The target was a NUDIX domain-containing protein from Clostridia, and the binder was a nanobody, with residues in each chain numbered sequentially from the first one shown.

Target sequence: MLFLERRGTLEIRFFPVNSIQSNILQIAVIFTIYNGQMVFVKNNGRNGWEMPGGHREKGEDINITASRELCEETGASKFFIKPLCDYSVTSCDNTGYGRLFYAEVFEKEKINDSEVEELKLFTKVPVNLMFSEVQGALLNKVFTLIDTNGLNYE

Starting nanobody: QVQLQESGGGSVQAGGSLTLSCAASGYTFSKYAMGWFRQAPGKENEGVAAIGSIFGIATYADSVKGRFTISRDNAKDTVYLRMNSLKPEDTAIYYCASGHFTGLIVGSDAYWGQGTQVTVSS

In silico complex, binder last:
């Protein structure tokens, strides 16, 4: 059983990969490296940065969701991607499930996802995160699992 | 021209160890992920291990986890597979590959070595 982390009014739990069946997992979130820097995106109508990611489509395996969303949101054409852990987020009586991934992008093309307004590379975690409680917990988990050689918080 | 050349194969008794090497040339080795694959006689090619290009992040097949270690030396353009506690079931031709990876699945445009035989006798 993974480490329990409480952030603000949310309860966030972590589990080994494959603890949660793919058809229950709703979201893939991808900690993404390009040219040695962390990739964050800003989606239309939002005023903050987020890791690439998105929702599983009906009938889709969550690992395919991760590769698809990475390509759509960053333009990645050549990459290495692997799962890191499964997680849950509970607010009041509602629980959502996701999988956290690690990716390295080697080559990318023009972004053709009209929902992505901007993509930016960071050497430090951006201070203006969308869904900062959840993303903060996920990033802490990444930095616990991976020695990112100086990529971290300020 | 991209070239991948495996070495270090051979015969060993069960419980023994071998280290495979794969020397790369003709491209920027440090930019891409590397993996090891194997094919036993009459069996499908299967992914054994893969390693990212930057932080040494690796993934392994369940059948080799805890026994095999993938590593890379970007200064020497070489990827390694250290195989400990070898079993007869590990007998196969081992191939290195360079490309893009989803877990242990490499893209269809991958570059491949010619393979090195590993034989584990009981």
């Amino acid at each position: 059983m993974l480490f329990l982390e409480r952030r603000g009014t949310l309860e966030i739990r972590f589990f080994p990969v494959n603890s949660i069946q793919s058809n229950i997992l709703q979201i893939a979130v991808i900690f993404t490296i390009y040219n040695g820097q962390m990739v964050f995106v800003k989606n239309n109508g939002r005023n903050g940065w987020e890791m690439p990611g998105g929702h599983r489509e009906k009938g889709e395996d969550i690992n395919i969701t991760a590769s698809r969303e990475l390509c759509e949101e960053t333009g990645a054409s050549k990459f290495f991607i692997k799962p890191l852990c499964d997680y849950s987020v509970t607010s009041c009586d509602n629980t959502g499930y996701g999988r956290l991934f690690y990716a390295e992008v080697f080559e990318k093309e023009k972004i053709n996802d009209s929902e992505v307004e901007e993509l930016k590379l960071f050497t430090k975690v951006p201070v203006n995160l969308m869904f900062s409680e959840v993303q903060g917990a996920l990033l802490n988990k990444v930095f616990t699992l991976i020695d990112t050689n100086g990529l971290n918080y300020e | 021209q991209v070239q991948l050349q495996e070495s270090g194969g051979g015969s060993v008794q069960a419980g023994g160890s071998l280290t495979l090497s794969c020397a790369a040339s003709g491209y920027t080795f440090s930019k891409y992920a590397m993996g090891w694959f194997r094919q036993a006689p009459g069996k499908e090619n299967e992914g054994v291990a893969a390693i990212g290009s930057i932080f040494g992040i690796a993934t392994y097949a369940d059948s080799v986890k805890g026994r095999f270690t993938i590593s890379r030396d970007n200064a020497k353009d070489t990827v390694y597979l250290r195989m400990n506690s070898l079993k007869p079931e590990d007998t196969a031709i081992y191939y290195c590959a360079s490309g893009h990876f989803t877990g242990l699945i490499v893209g269809s445009d991958a570059y491949w070595g010619q393979g090195t035989q590993v034989t584990v006798s009981s």

Nothing described here was ever made or tested in a laboratory; the structures and the binding effects alike are computed predictions.

The first mutant carried two swaps in the second binding loop, CDR2: glycine 52 to phenylalanine and phenylalanine 55 to methionine. Gly52 made only marginal contact with the target's Phe80 and Glu104, while Phe55 lay against a broad patch formed by Ile33, Tyr102, Ile146, Thr148, Asn149 and Leu151. The double variant was predicted to bind the target far worse, and the starting nanobody remained the working design. The model could not place either new side chain with confidence. Phenylalanine's bulk at 52 and the loss of the ring at 55 are both plausible causes, but the pair can't be separated here.

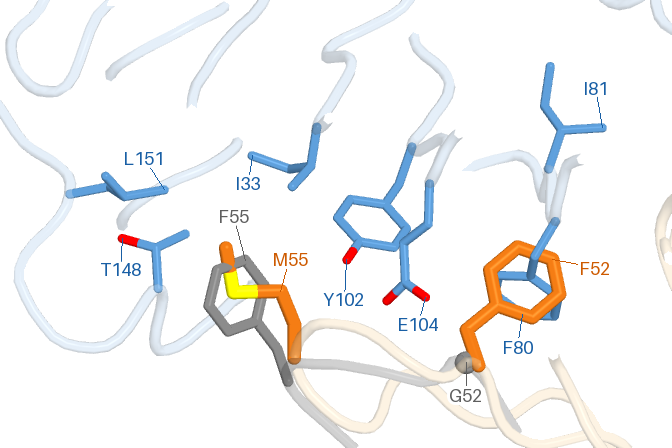
Glycine 52 to phenylalanine and phenylalanine 55 to methionine, laid onto the earlier design's pose, with the old side chains in gray, the new ones in orange and target residues including Phe80, Tyr102, Glu104 and Leu151 in blue. Throughout, dashed lines are the polar contacts of just the one model drawn; a bond that most other predictions lack is treated as absent in the text.

Next came histidine 100 to tyrosine, in the third loop, CDR3. His100 rested on the target's Lys78 and Phe79. Bearing this substitution, the binder was predicted to hold the target less strongly, so histidine stayed. Tyr100 kept Lys78 but traded Phe79 for Phe106, and the binder's Tyr32 lost its hydrogen bond to Glu107. That lost polar contact probably accounts for some of the decline.

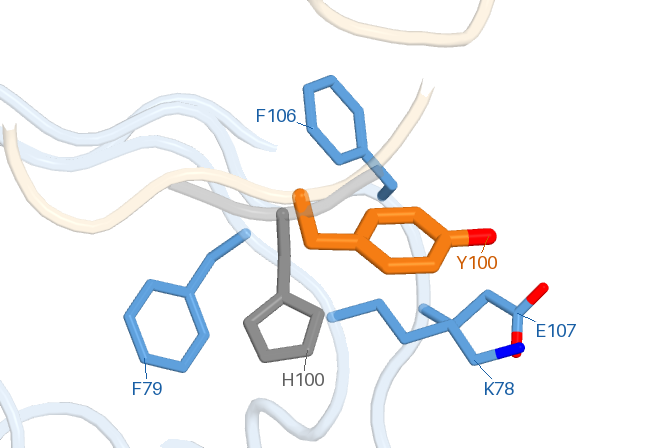
Histidine 100 to tyrosine, with the target's Lys78, Phe79, Phe106 and Glu107.

The third mutant took isoleucine 51 to phenylalanine. Ile51 sits early in CDR2 and had only a glancing contact with the target's Phe80. Compared with the working design, the swap was predicted to reduce affinity sharply, and it was dropped. No reliable position emerged for Phe51. The larger aromatic side chain may simply not have fitted in a spot that offered the target so little to begin with.

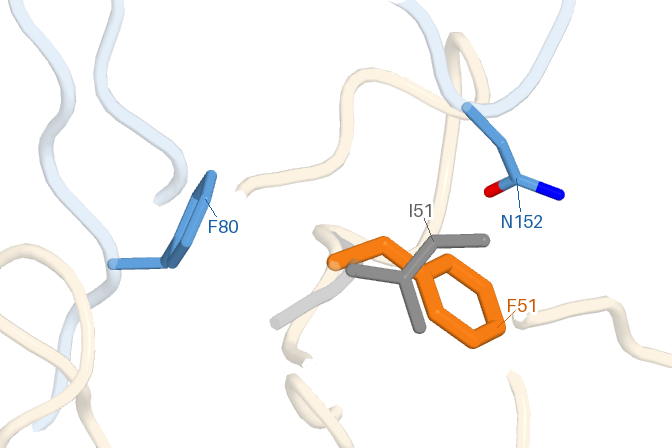
Isoleucine 51 to phenylalanine, with the target's Phe80 and Asn152.

Then phenylalanine 101 went to aspartate, in CDR3. Phe101 paired backbone to backbone with the target's Phe79 and Ile81, and its ring covered Phe80. The aspartate variant was predicted to engage the target much less strongly than the working design did, and it was not kept. The model lost confidence in how residue 101 sat. A small, charged side chain is a poor substitute for an aromatic ring against Phe80, which is the likeliest reason.

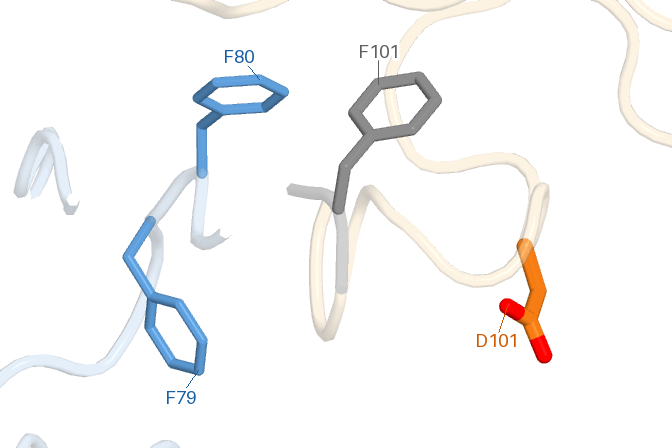
Phenylalanine 101 to aspartate, laid onto the earlier design's pose, with the target's Phe79 and Phe80.

Position 52 came up again, this time alone, as glycine 52 to methionine. As before, the glycine just grazed the target's Phe80 and Glu104. Introduce methionine there and what you get, by prediction, is a steep decline in binding; the working design was unchanged. Met52 had no trustworthy placement, and its length probably crowded a place where glycine had left room.

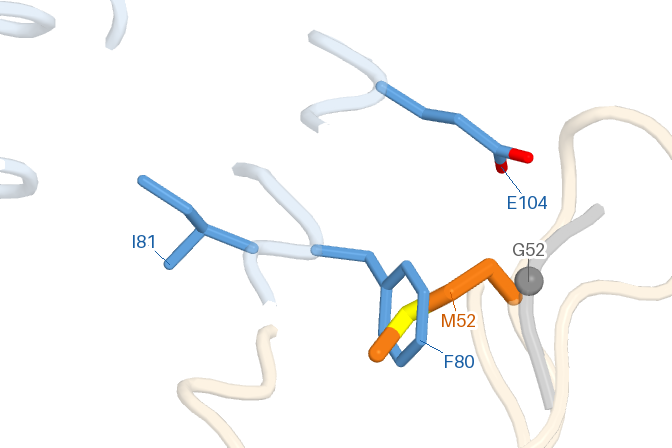
Glycine 52 to methionine, laid onto the earlier design's pose, with the target's Phe80, Ile81 and Glu104.

A smaller change at the same site followed: glycine 52 to alanine, again replacing a residue with only slight contact to Phe80 and Glu104. As a result of this swap, affinity toward the target was predicted to be neither gained nor lost, and glycine was retained. Ala52 sat snugly against both target residues. One added methyl group seems to have been small enough to accommodate, though the extra contact brought no predicted benefit.

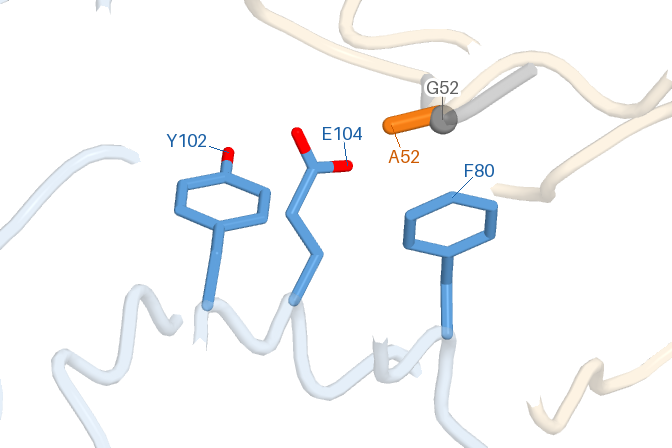
Glycine 52 to alanine, with the target's Phe80, Tyr102 and Glu104.

In CDR3, threonine 102 was changed to arginine. Thr102 had rested against the target's Ile81. The arginine variant was predicted to bind the target better, and it became the working design. Arg102 still covered Ile81 and also reached Ser67, on a target helix. The longer side chain's added contact is a reasonable explanation for the gain.

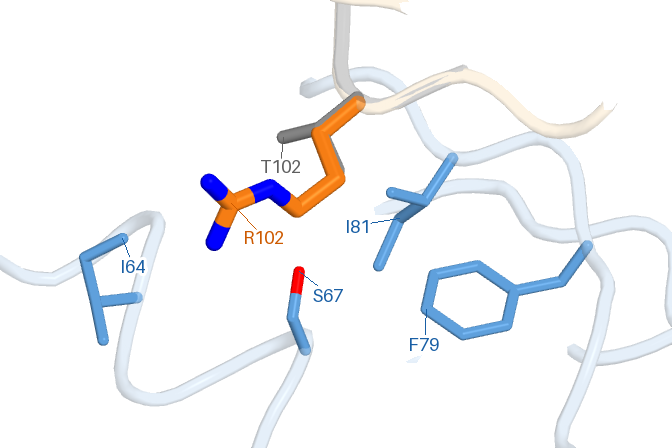
Threonine 102 to arginine, with the target's Ile64, Ser67, Phe79 and Ile81.

With Arg102 in place, isoleucine 57 was swapped to valine. Ile57, in CDR2, nestled among the target's Phe80, Lys82, Tyr102 and Ile146. Bearing this substitution, the binder was predicted to grip the target more strongly, and valine was carried forward alongside Arg102. Val57 touched exactly the same four residues, so the contacts don't explain the improvement; all that can be said is that a slightly smaller greasy side chain sufficed.

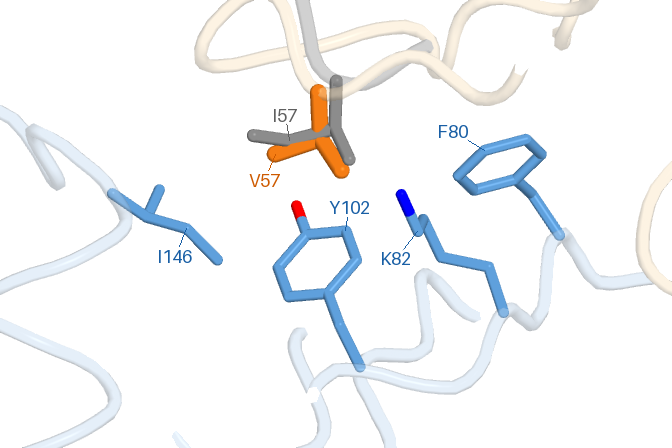
Isoleucine 57 to valine, with the target's Phe80, Lys82, Tyr102 and Ile146.

The next mutant changed glycine 99 to threonine, near the start of CDR3, where the glycine had just brushed the target's Phe106. Compared with the working design, it was predicted to reduce affinity greatly, and Gly99 stayed. Thr99 could not be placed confidently. The added bulk may have disturbed the loop, but the contacts alone don't settle it.

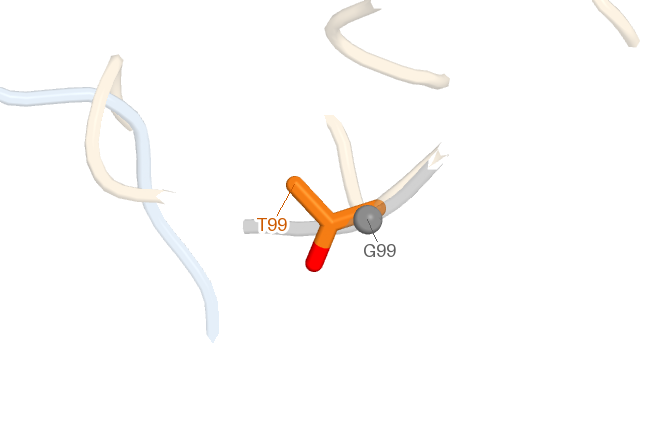
Glycine 99 to threonine, laid onto the earlier design's pose, with no target residue close enough to be drawn.

Serine 53 to arginine came next, in CDR2. Ser53 held the target's Glu104 twice, with one hydrogen bond from its backbone and another from its side chain. The arginine variant was predicted to engage the target far less strongly than the working design did, and serine was kept. Arg53 had no dependable pose. Opposite charges might have been expected to favor arginine beside Glu104, so its size is the more likely problem.

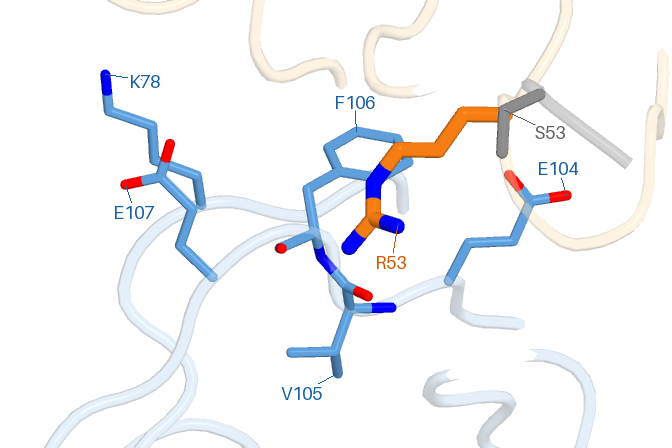
Serine 53 to arginine, laid onto the earlier design's pose, with target residues including Lys78, Glu104, Phe106 and Glu107.

Glycine 52 to alanine was then tried a second time, now in the background of Val57 and Arg102. The glycine's contacts with Phe80 and Glu104 were still marginal. Introduce alanine in this setting and what you get is a large predicted drop in binding, so glycine remained. This time Ala52 was not placed with confidence. Why the background mattered so much isn't visible in the contacts.

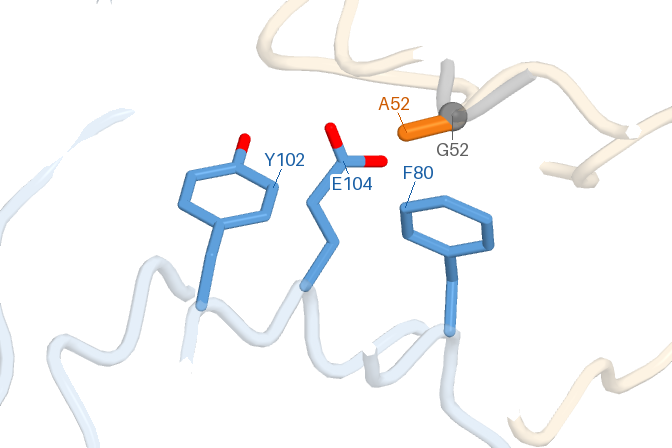
Glycine 52 to alanine in the later background, laid onto the earlier design's pose, with the target's Phe80, Tyr102 and Glu104.

Phenylalanine 55 to leucine returned to the CDR2 residue that covered Ile33, Tyr102, Ile146, Thr148, Asn149 and Leu151. As a result of this swap, much of the affinity toward the target was predicted to be lost, and Phe55 was retained. The binder shifted on the target, and Leu55 kept only Tyr102 from that patch, adding a backbone hydrogen bond to Glu104. Leucine is greasy but smaller and lacks a ring, so it probably couldn't cover the same surface.

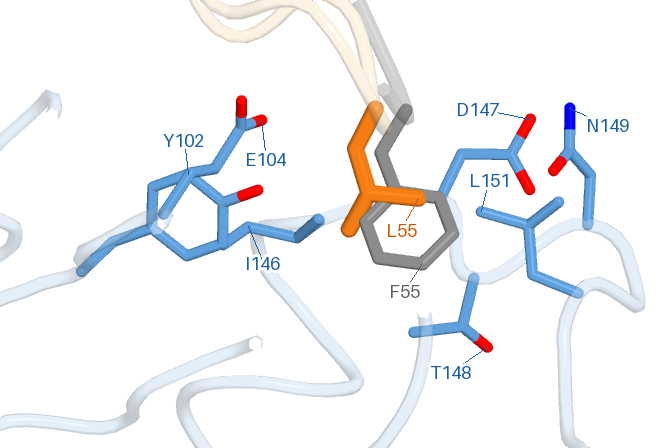
Phenylalanine 55 to leucine, with target residues including Tyr102, Glu104, Ile146 and Leu151.

Phenylalanine 55 to isoleucine tested the same position against the same patch. The isoleucine variant was predicted to bind the target far worse, and it was set aside. Ile55 kept Ile33, Tyr102, Thr148 and Asn149 and gained a backbone hydrogen bond to Glu104, but Ile146 and Leu151 were lost, as was the contact between the binder's Val57 and Phe80. Again, the smaller, ringless side chain likely left part of the patch uncovered.

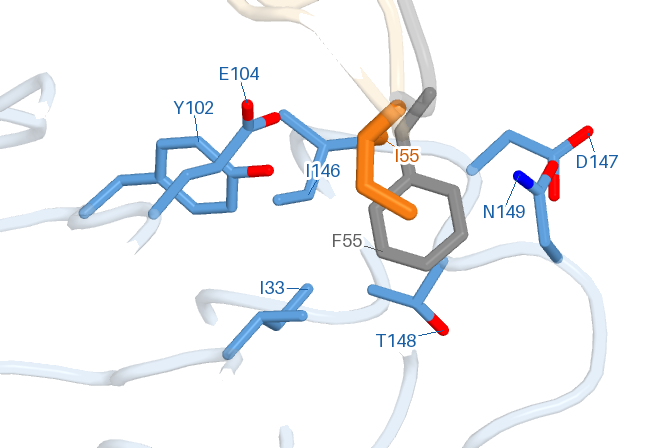
Phenylalanine 55 to isoleucine, with target residues including Ile33, Tyr102, Glu104 and Ile146.

Two swaps then came together: valine 57 to proline and arginine 102 to tyrosine. Val57 still sat among Phe80, Lys82, Tyr102 and Ile146, while Arg102 now lay on the target's Phe79 and Ile81. Bearing both substitutions, the binder was predicted to hold the target much less strongly, and neither went forward. Neither new residue had a confident placement. Proline's rigidity may have strained CDR2, but with both sites changed the blame can't be assigned.

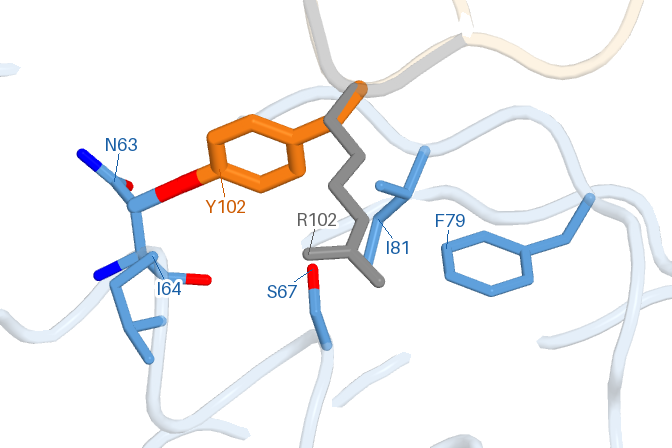
Arginine 102 to tyrosine, with target residues including Ile64, Ser67, Phe79 and Ile81.

Another pair followed: glycine 99 to threonine, seen before on its own, and arginine 102 to threonine, which restored the original residue. Gly99 grazed Phe106, and Arg102 covered Phe79 and Ile81. Compared with the working design, the pair was predicted to enhance affinity for the target, and both swaps were adopted. Thr99 lightly touched Lys78 and Phe106, Thr102 rested on Ile81, and the binder's Tyr32 now also lay against Glu107. Since Thr99 fared badly beside Arg102, a smaller neighbor at 102 may be what made it tolerable, though the return to threonine was not tested alone here.

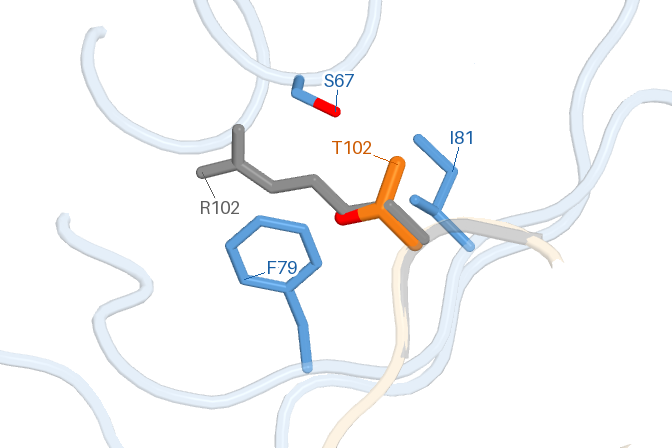
Arginine 102 to threonine, with the target's Ser67, Phe79 and Ile81.

The last mutant repeated serine 53 to arginine in this new background, where Ser53 still made its backbone and side-chain hydrogen bonds to Glu104. The arginine variant was predicted to engage the target far less strongly than the working design did, and serine stayed. Arg53 once more lacked a confident pose, consistent with a site that has little room for a long side chain.

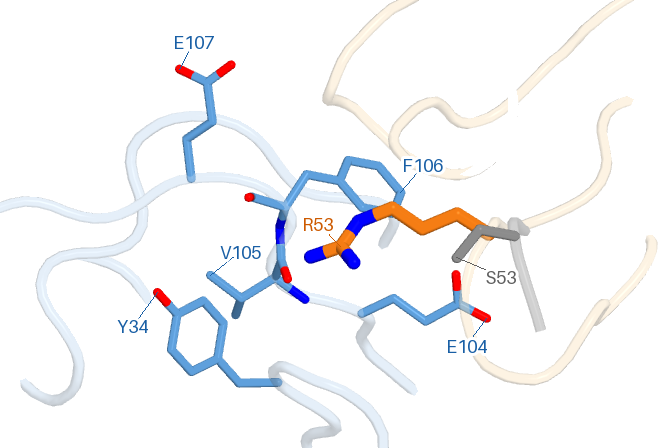
Serine 53 to arginine in the later background, laid onto the earlier design's pose, with target residues including Tyr34, Glu104, Phe106 and Glu107.

The best design overall was therefore the one with Val57, Thr99 and Thr102. It differed from the starting nanobody only by isoleucine 57 to valine and glycine 99 to threonine, and was predicted to bind far better.

Final design: QVQLQESGGGSVQAGGSLTLSCAASGYTFSKYAMGWFRQAPGKENEGVAAIGSIFGVATYADSVKGRFTISRDNAKDTVYLRMNSLKPEDTAIYYCASTHFTGLIVGSDAYWGQGTQVTVSS

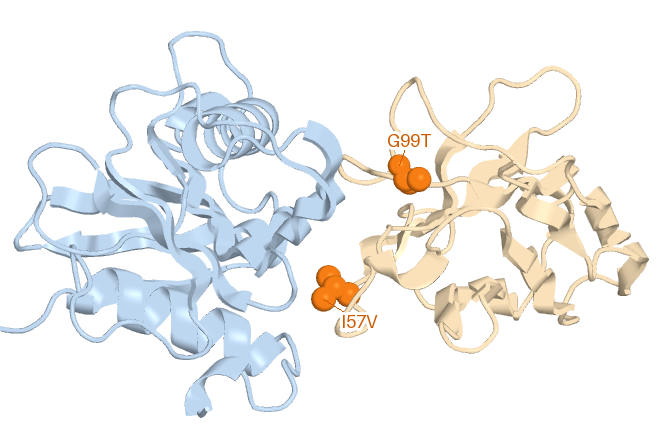
The whole final complex, with the target in pale blue, the binder in pale orange and the side chains that differ from the start as orange spheres.

What the predictions favor on this target is a large aromatic side chain at 55, covering the patch around Tyr102, Ile146 and Leu151; leucine and isoleucine both fell well short, and methionine failed in a pair. Position 57 wants a compact, branched, greasy residue among Phe80, Lys82, Tyr102 and Ile146, with valine preferred to isoleucine; proline is suspect, though it was tried only alongside another swap. Ser53 should stay small and polar to keep its hydrogen bonds to Glu104, since arginine failed there twice. Position 52 is safest as glycine: methionine was poorly tolerated, and alanine was neutral in one background and harmful in another. Ile51 is best not enlarged to phenylalanine.

In CDR3, Phe101 should remain aromatic rather than acidic, beside backbone pairing with Phe79 and Ile81, and histidine is preferred to tyrosine at 100, over Lys78 and Phe79. Positions 99 and 102 are best chosen together: arginine at 102 helped when 99 was glycine, whereas threonine at 99 did well only with threonine at 102. Around these, the final model also relies on Lys31 and Tyr32 at Phe106 and Glu107, and on a salt bridge from Asp109 to the target's Lys78. None of those three was varied, so they are sensible to keep but unproven even by prediction.